# An antibody Fv against Staphylococcus aureus SAV0488

The starting design was an antibody Fv set against a largely helical surface of SAV0488, a UPF0213 protein from Staphylococcus aureus. All structures and binding outcomes here were computed rather than measured.

Target sequence: MDSHFVYIVKCSDGSLYTGYAKDVNARVEKHNRGQGAKYTKVRRPVHLVYQEMYETKSEALKREYEIKTYTRQKKLRLIKER

Starting design: VH: EVQLVESGGGLVQPGGSLRLSCAASGFTFSDAFMNWVRQAPGKGLEWVGQILNEKYIYTTHYAESVKGRFTISRDDSKNSLYLQMNSLKTEDTAVYYCARMSLLNPTDPDYWGQGTTVTVSS VL: DIVMTQTPLSLSVTPGQPASISCKSSQSLVRDNGNSNLNWVLQKPGQSPQRLIYEVSNRDSGVPDRFSGSGSGTDFTLKISRVEAEDVGVYYCMQMGLTHTFGQGTKLEIK

The two are predicted to dock like this:
């Protein structure tokens, strides 16, 4: 059964990065190895602060875009609410 | 050379329907996020809605003023963007612009068409 | 929805003089990286809109350096250091998010 995740990591400079993964722990490790994304590579270490699970890739990608458009303040509220 | 050419504007009665088209060239249309923006006579710009690319499952978003009445679609094989307008109101009278705008890639240029005029009147 | 409020709505400037346009958002526009998704768009008479500035202060290619954007959070400013006749038109600030919102526009005229 497929699980699809949207996640947020907090970077070393305090900035937030939103991504998609099937295995969030593996993806966060990839970020910390410098093999994840351009944004996170120069802002390591990163750590997981939020995730949501979806049954389909489509639902997860729609949500990822939505969260990527959030202001920092809105992302912080989302993280606080769980 | 980038071109966005809108068509399909015209005169329509309140309650009617109209379909606008936008033909794109000069950039990779299938990668782009595409937008409709309108401008009522003598008024400012109003964003109407957008349609994302295949990566984001062609997700659409709309301004509250048109939600439920307007539908944005695209055909990447024809490099074309569409706006289906239903239940038209006189307030929908405007020049409608097709635009390429990217929130996620702001360093990429925006492109705008020349507009097509929609008039909704009795 | 985020409301964008521009002041003034109309501005008449002697050629060679500076102009300043204010834009305020109803909420902070600060993104993950500390930048804000605030653009400035110009519509010259009889023309389609065109973006001048993206992410508060970055000029698009071909935009003269007499145009500068600044601001943070909720308060943003477009300045023209020396207005020229070709600068006439309506200036809009625009926020980009899940949905996008324009300010009301500021009409710039030469007196």
């Amino acid at each position: 059964m497929d699980s699809h995740f949207v996640y947020i990591v907090k970077c070393s400079d305090g900035s937030l990065y939103t991504g998609y993964a099937k295995d969030v722990n593996a993806r966060v490790e990839k970020h910390n190895r410098g093999q994840g994304a351009k944004y996170t590579k120069v802002r390591r270490p990163v750590h997981l602060v939020y995730q949501e699970m979806y049954e389909t890739k489509s639902e997860a990608l729609k949500r990822e875009y939505e969260i990527k458009t959030y202001t920092r303040q809105k992302k912080l509220r989302l993280i606080k609410e769980r | 050379e980038v071109q966005l050419v809108e068509s399909g504007g015209g005169l329509v009665q309140p309650g009617g329907s109209l379909r606008l088209s936008c033909a794109a060239s000069g950039f990779t249309f299938s990668d782009a996020f595409m937008n409709w923006v309108r401008q009522a006579p003598g008024k400012g710009l109003e964003w109407v809605g957008q349609i994302l690319n295949e990566k984001y499952i062609y997700t659409t978003h709309y301004a509250e003023s048109v939600k439920g009445r307007f539908t944005i679609s695209r055909d990447d094989s024809k490099n074309s963007l569409y706006l289906q307008m239903n239940s038209l109101k006189t307030e929908d009278t405007a020049v409608y612009y097709c635009a390429r705008m990217s929130l996620l890639n702001p360093t990429d240029p925006d492109y705008w068409g020349q507009g097509t005029t929609v008039t909704v009147s009795s | 929805d985020i409301v964008m409020t521009q002041t003034p709505l109309s501005l008449s400037v002697t050629p060679g003089q500076p102009a300043s346009i204010s834009c305020k958002s109803s909420q902070s526009l600060v993104r993950d990286n500390g930048n804000s998704n605030l653009n400035w768009v110009l519509q010259k008479p009889g023309q389609s809109p065109q973006r001048l500035i993206y992410e508060v202060s970055n000029r698009d290619s071909g935009v003269p350096d007499r145009f500068s954007g600044s601001g943070s959070g909720t308060d943003f400013t477009l300045k023209i250091s020396r207005v020229e006749a070709e600068d006439v038109g309506v200036y809009y600030c625009m926020q980009m998010g899940l949905t996008h919102t324009f300010g009301q526009g500021t009409k710039l005229e030469i007196k």

Numbering runs sequentially along each chain, and binder residues are marked heavy or light. Target Tyr65 lay at the centre of the site, surrounded by heavy Phe33, Leu52, Tyr56, His61 and Leu104 and by light Leu98. CDR-H2 also covered target Ser58, Leu61 and Lys62 along the same helix. In CDR-L1, light Val30 made a backbone hydrogen bond with target Arg72, and light Asp32 formed a salt bridge with target Lys75.

## CDR-L1 and CDR-H2, on either side of target Tyr65

Introducing light Val30Leu kept predicted affinity about the same. The hydrogen bond to target Arg72 joined two backbones, so leucine made it as valine had. The starting design remained the reference, the running best on which each variant was built and against which it was judged.

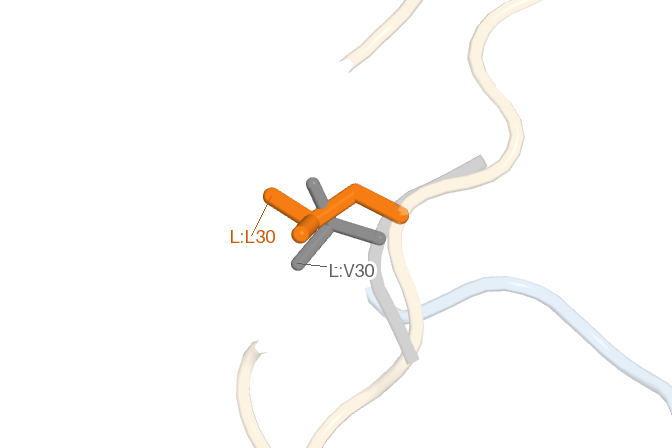
Light Val30Leu, with the old side chain gray and the new one orange; target residues, blue in other close-ups, are too distant to appear. Here and below, any dashes link polar atoms that lie close in one sampled model; only those that persist from model to model count as bonds in the text.

The pair heavy Ser102Pro + light Asp32Glu greatly weakened the modelled interaction. The glutamate reached the backbone of target Leu16 and paired with target Arg72 instead of Lys75. Heavy position 102 had no stable contact before or after, but neighbouring heavy Leu103 lost target Thr69. Proline may have distorted CDR-H3, although this variant could not separate the two changes.

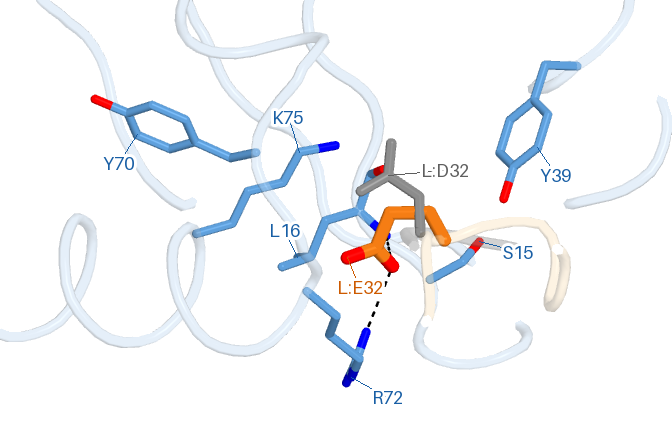
Light Asp32Glu among target Ser15, Leu16, Tyr39, Tyr70, Arg72 and Lys75.

With heavy Lys55Tyr, predicted binding improved. Lysine had only grazed target Leu61, whereas tyrosine rested against it. An aromatic ring probably covered this nonpolar side chain better than a flexible, charged one could. The variant became the reference.

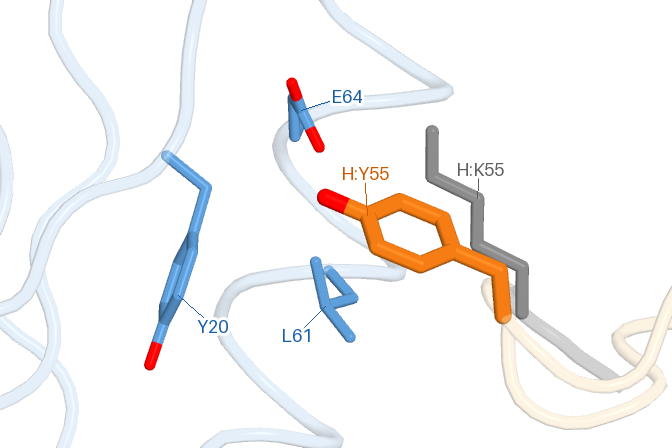
Heavy Lys55Tyr beside target Tyr20, Leu61 and Glu64.

For light Arg31Glu, computed binding went down. Arginine had lain against target Thr69 and hydrogen-bonded to its backbone, while glutamate merely skimmed target residues 68 to 72. Its shorter reach and inability to donate that bond may explain the loss. Heavy Thr59 also left target Lys62.

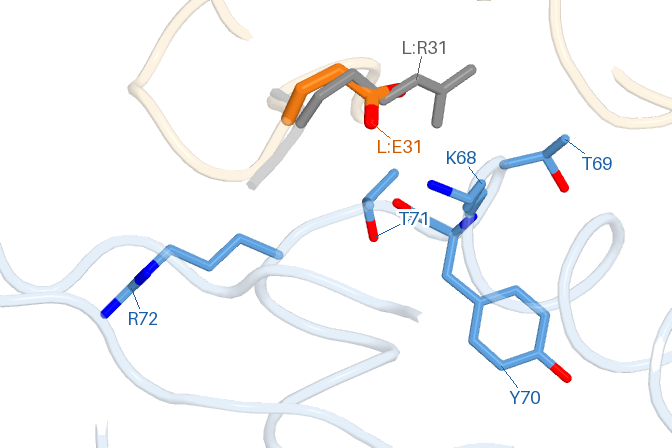
Light Arg31Glu along target Lys68 to Arg72.

Introducing light Asp32Glu alone left predicted affinity about level. The longer acid formed salt bridges with both target Arg72 and Lys75 and bonded to the backbone of target Leu16. However, light Arg31 lost its hydrogen bond to target Thr69, perhaps cancelling the gain. The change was not kept, but its harmlessness here cast suspicion on the earlier proline.

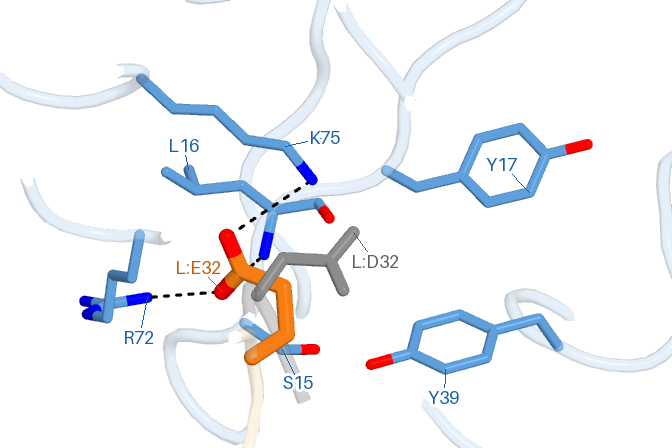
Light Asp32Glu with target Ser15, Leu16, Tyr17, Tyr39, Arg72 and Lys75.

The pair heavy Thr59Trp + light Arg31Met slightly strengthened the modelled interaction. Tryptophan retained target Lys62 and reached target Tyr65, which heavy His61 no longer touched. Methionine exchanged arginine's hydrogen bond for broader contact across target Thr69, Tyr70 and Thr71. Neither change could be credited alone, and both entered the reference.

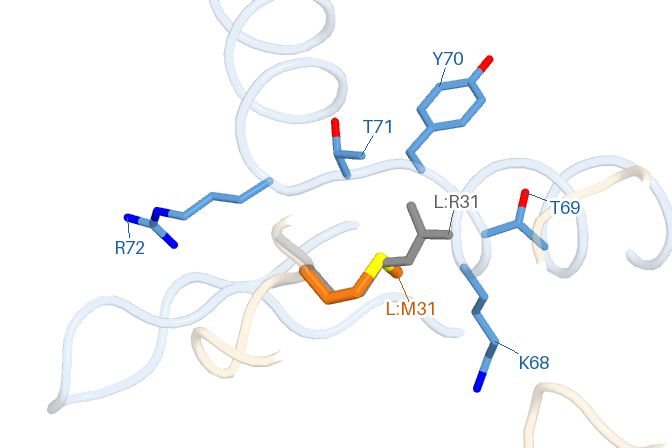
Light Arg31Met beside target Lys68 to Arg72.

With heavy Phe33Tyr + light Asn33Met, predicted binding was essentially unaffected. The heavy-chain ring stayed on target Tyr65, and methionine settled against target Tyr17 and Tyr39, where asparagine had only brushed the latter. Light Asp32 meanwhile lost its salt bridge to target Lys75, so gains and losses may have balanced. Neither change was retained.

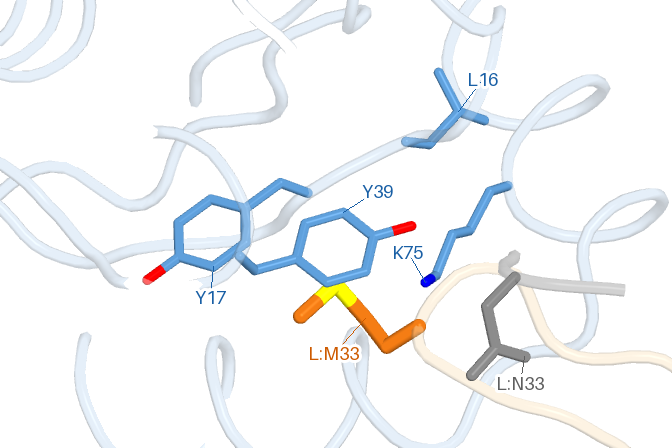
Light Asn33Met near target Leu16, Tyr17, Tyr39 and Lys75, with the old binder superimposed on the new pose.

For light Asp32Glu, made on the updated reference, computed binding went up, and the change was carried forward. As before, glutamate added target Ser15, the Leu16 backbone and a salt bridge to Arg72 while keeping the bridge to Lys75. This time light position 31 held methionine and had no arginine hydrogen bond to lose. That may be why the same change had a different value in this background.

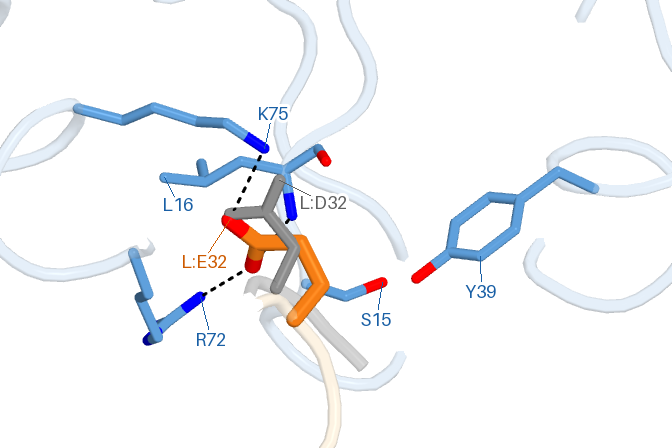
Light Asp32Glu amid target Ser15, Leu16, Tyr39, Arg72 and Lys75.

## Packing along the target helix and its adjoining loop

Introducing heavy Ile57Trp kept predicted affinity near that of the reference, which stood. Both residues lay against target Ser58, and the larger ring found no additional partner.

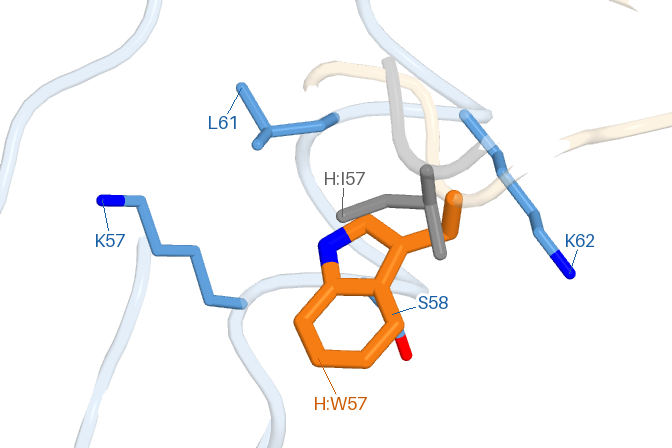
Heavy Ile57Trp near target Lys57, Ser58, Leu61 and Lys62.

The reversion heavy Trp59Thr left the modelled interaction about as strong. Threonine kept target Lys62 but gave up target Tyr65, which heavy His61 touched again, possibly in compensation. Tryptophan stayed in the reference, although it appeared dispensable in this background.

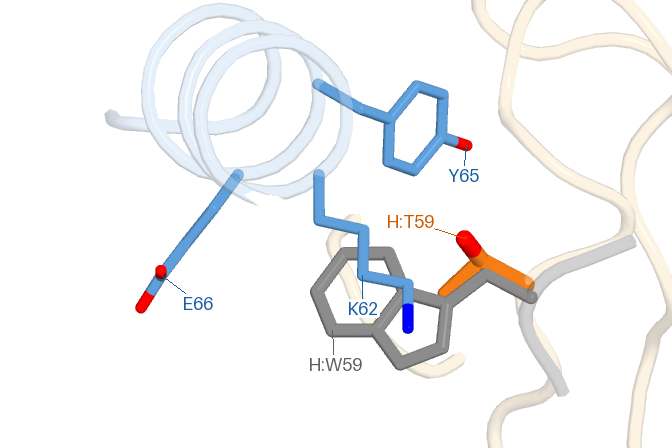
Heavy Trp59Thr facing target Lys62, Tyr65 and Glu66.

With light Met31Leu, predicted binding suffered. Methionine had nestled against target Thr69 and Tyr70, whereas leucine made only glancing contact, and light Glu32 lost target Ser15. Both side chains are hydrophobic, so methionine's longer, unbranched shape was the likelier distinction.

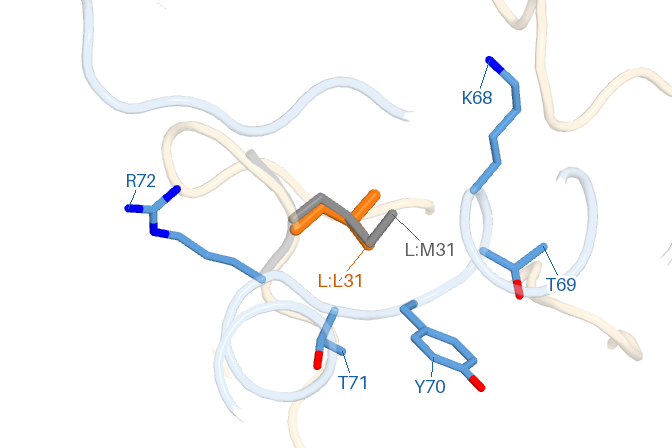
Light Met31Leu alongside target Lys68 to Arg72.

For heavy Tyr55Trp, computed binding fell sharply. Tryptophan kept target Leu61 and added target Tyr20 and Lys57. Across the interface, however, light Met31 lost target Thr69 and Tyr70, and light Glu32 lost target Ser15. The bulkier ring may have shifted the whole Fv, gaining local contact at the expense of CDR-L1.

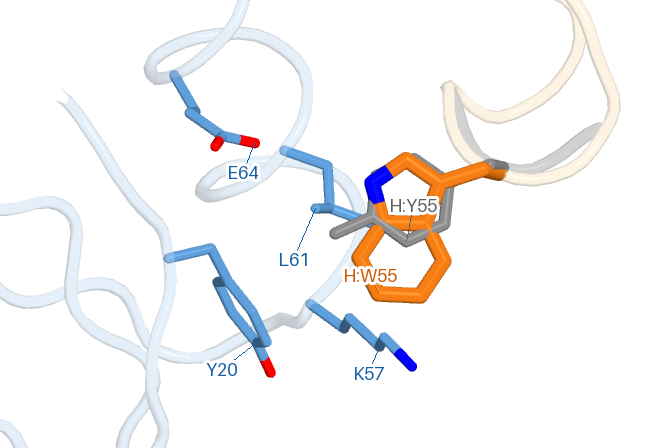
Heavy Tyr55Trp among target Tyr20, Lys57, Leu61 and Glu64.

Introducing light Met31Trp lowered predicted affinity. The ring held target Thr69 and Tyr70 and added Lys68, but adjacent light Glu32 no longer packed against target Ser15 or Arg72. Together with the leucine variant, this suggested that the position needed reach without crowding its neighbour.

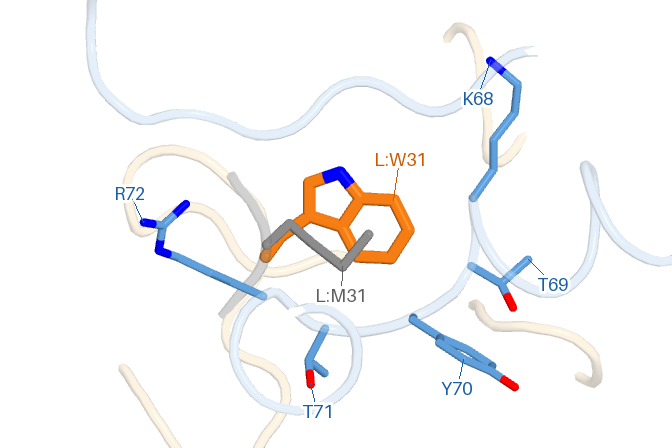
Light Met31Trp next to target Lys68 to Arg72.

Heavy Leu103Tyr left the modelled strength of the interaction much as it was, and was not adopted. The side chain moved from target Tyr65 to target Thr69, which light Met31 relinquished. Contact seemed to have been redistributed with little net benefit.

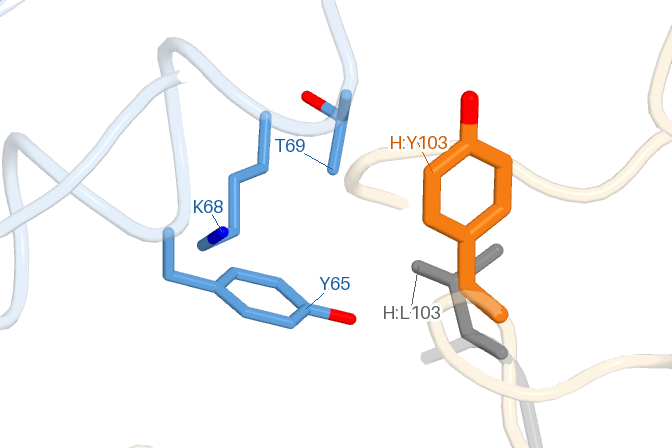
Heavy Leu103Tyr with target Tyr65, Lys68 and Thr69.

With heavy Ile57His, predicted binding declined. Histidine touched target Ser58 just as isoleucine had, while light Met31 lost target Thr69. The preceding variant had tolerated that same loss, so the contacts did not readily explain the result.

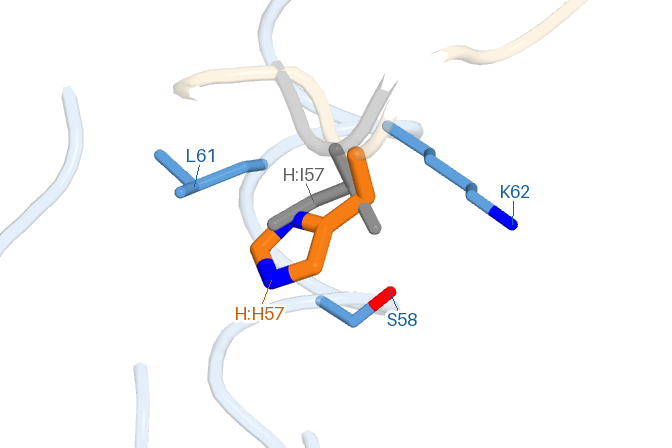
Heavy Ile57His beside target Ser58, Leu61 and Lys62.

For heavy Tyr56Glu, computed binding dropped steeply. Tyrosine had covered target Leu61 and Tyr65, but with glutamate the binder could not be placed reliably. Removing an aromatic surface and putting a negative charge near target Glu64 were plausible causes, though the uncertain pose could confirm neither.

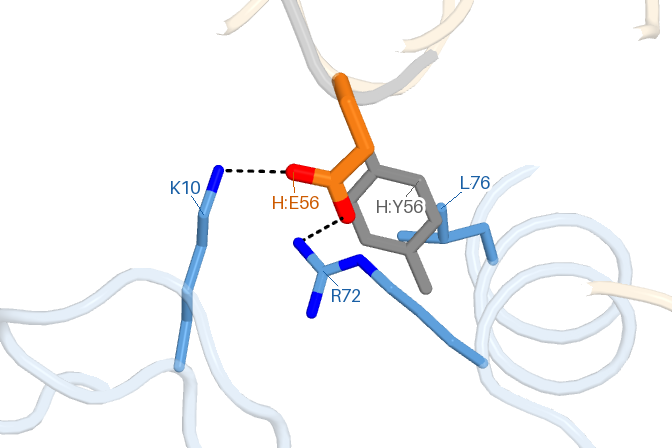
Heavy Tyr56Glu with target Lys10, Arg72 and Leu76, the old binder overlaid on the new pose.

Introducing heavy Trp59Tyr reduced predicted affinity. Tyrosine kept target Lys62 but left Tyr65 and hydrogen-bonded to Glu66. Since threonine had given up target Tyr65 without penalty, the cost more likely arose elsewhere: heavy Leu104 lost target Lys68, and light Met31 lost target Thr69.

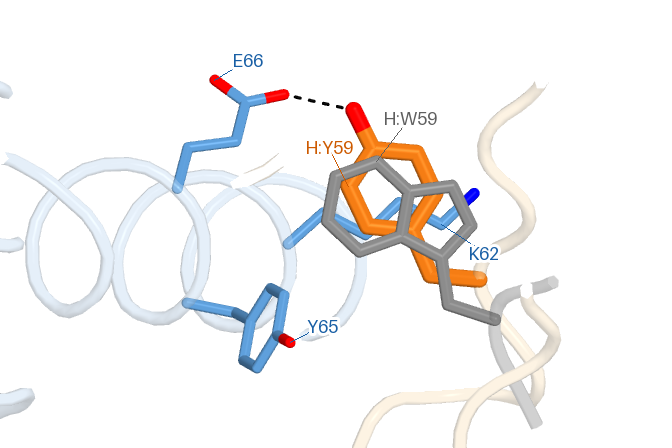
Heavy Trp59Tyr opposite target Lys62, Tyr65 and Glu66.

## CDR-L1 at target Arg72 and Lys75

Light Glu32Gln greatly weakened the modelled interaction. Glutamine hydrogen-bonded to target Lys75, but the salt bridges to target Arg72 and Lys75 disappeared, as did the bond to the target Leu16 backbone. Because the two side chains are nearly the same size, the comparison pointed to the charged carboxylate as the important feature.

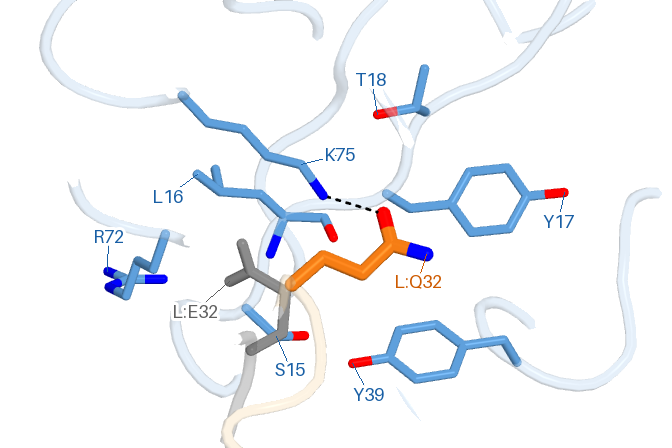
Light Glu32Gln among target Ser15 to Thr18, Tyr39, Arg72 and Lys75.

For light Val30Lys, computed binding rose slightly, and the variant became the reference. The backbone hydrogen bond to target Arg72 persisted and no new contact appeared, leaving the small gain unexplained.

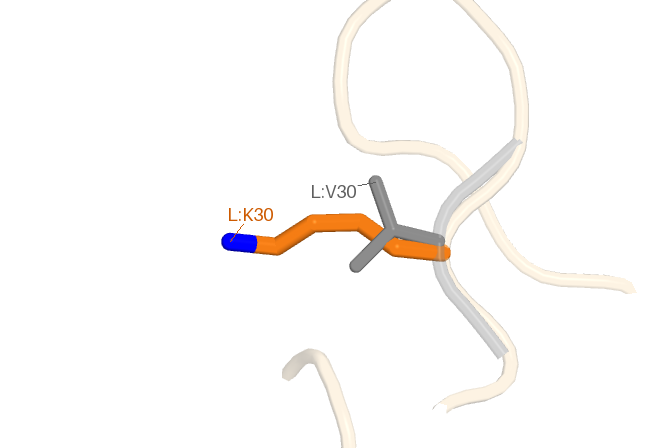
Light Val30Lys, with no target residue near enough to be drawn.

## The interface as a whole

The best design combined heavy Lys55Tyr + Thr59Trp with light Val30Lys + Arg31Met + Asp32Glu. It was predicted to bind far better than the starting design, and its interface was modelled with confidence.

Final design: VH: EVQLVESGGGLVQPGGSLRLSCAASGFTFSDAFMNWVRQAPGKGLEWVGQILNEYYIYWTHYAESVKGRFTISRDDSKNSLYLQMNSLKTEDTAVYYCARMSLLNPTDPDYWGQGTTVTVSS VL: DIVMTQTPLSLSVTPGQPASISCKSSQSLKMENGNSNLNWVLQKPGQSPQRLIYEVSNRDSGVPDRFSGSGSGTDFTLKISRVEAEDVGVYYCMQMGLTHTFGQGTKLEIK

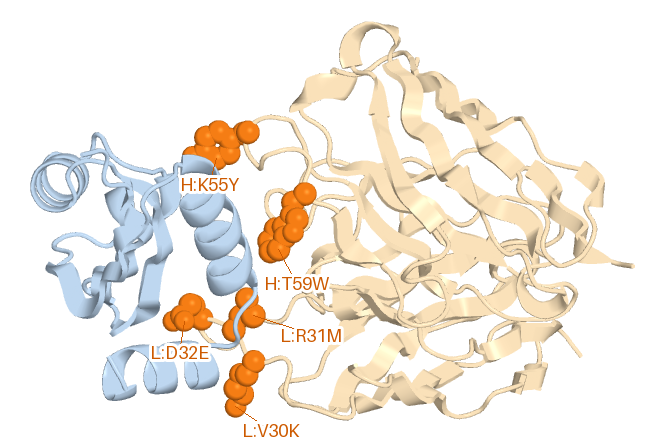
The whole final complex, with the target pale blue, the binder pale orange and the side chains that differ from the start as orange spheres.

The predictions favored an aromatic and aliphatic cover over target Leu61 and Tyr65, supplied by heavy Phe33, Leu52, Tyr55, Tyr56, Leu103 and Leu104 and light Leu98. Of the residues tried, tyrosine did best at heavy positions 55 and 56. Heavy position 57 accepted isoleucine or tryptophan, and heavy position 59 tryptophan or threonine.

In CDR-L1, they favored glutamate at light position 32, spanning target Arg72, Lys75 and the Leu16 backbone, beside a slender, flexible methionine at light position 31 for target Thr69 and Tyr70. Light position 30 made its contact through the backbone and tolerated different side chains, with a slight preference for lysine.

The predictions argued against removing the charge at light position 32, placing glutamate at heavy 56 or light 31, and putting tryptophan at heavy 55 or light 31. Leucine at light 31, histidine at heavy 57, tyrosine at heavy 59 and possibly proline at heavy 102 were also disfavored. Added local contact tended to bring no predicted benefit when it loosened the hold of CDR-L1.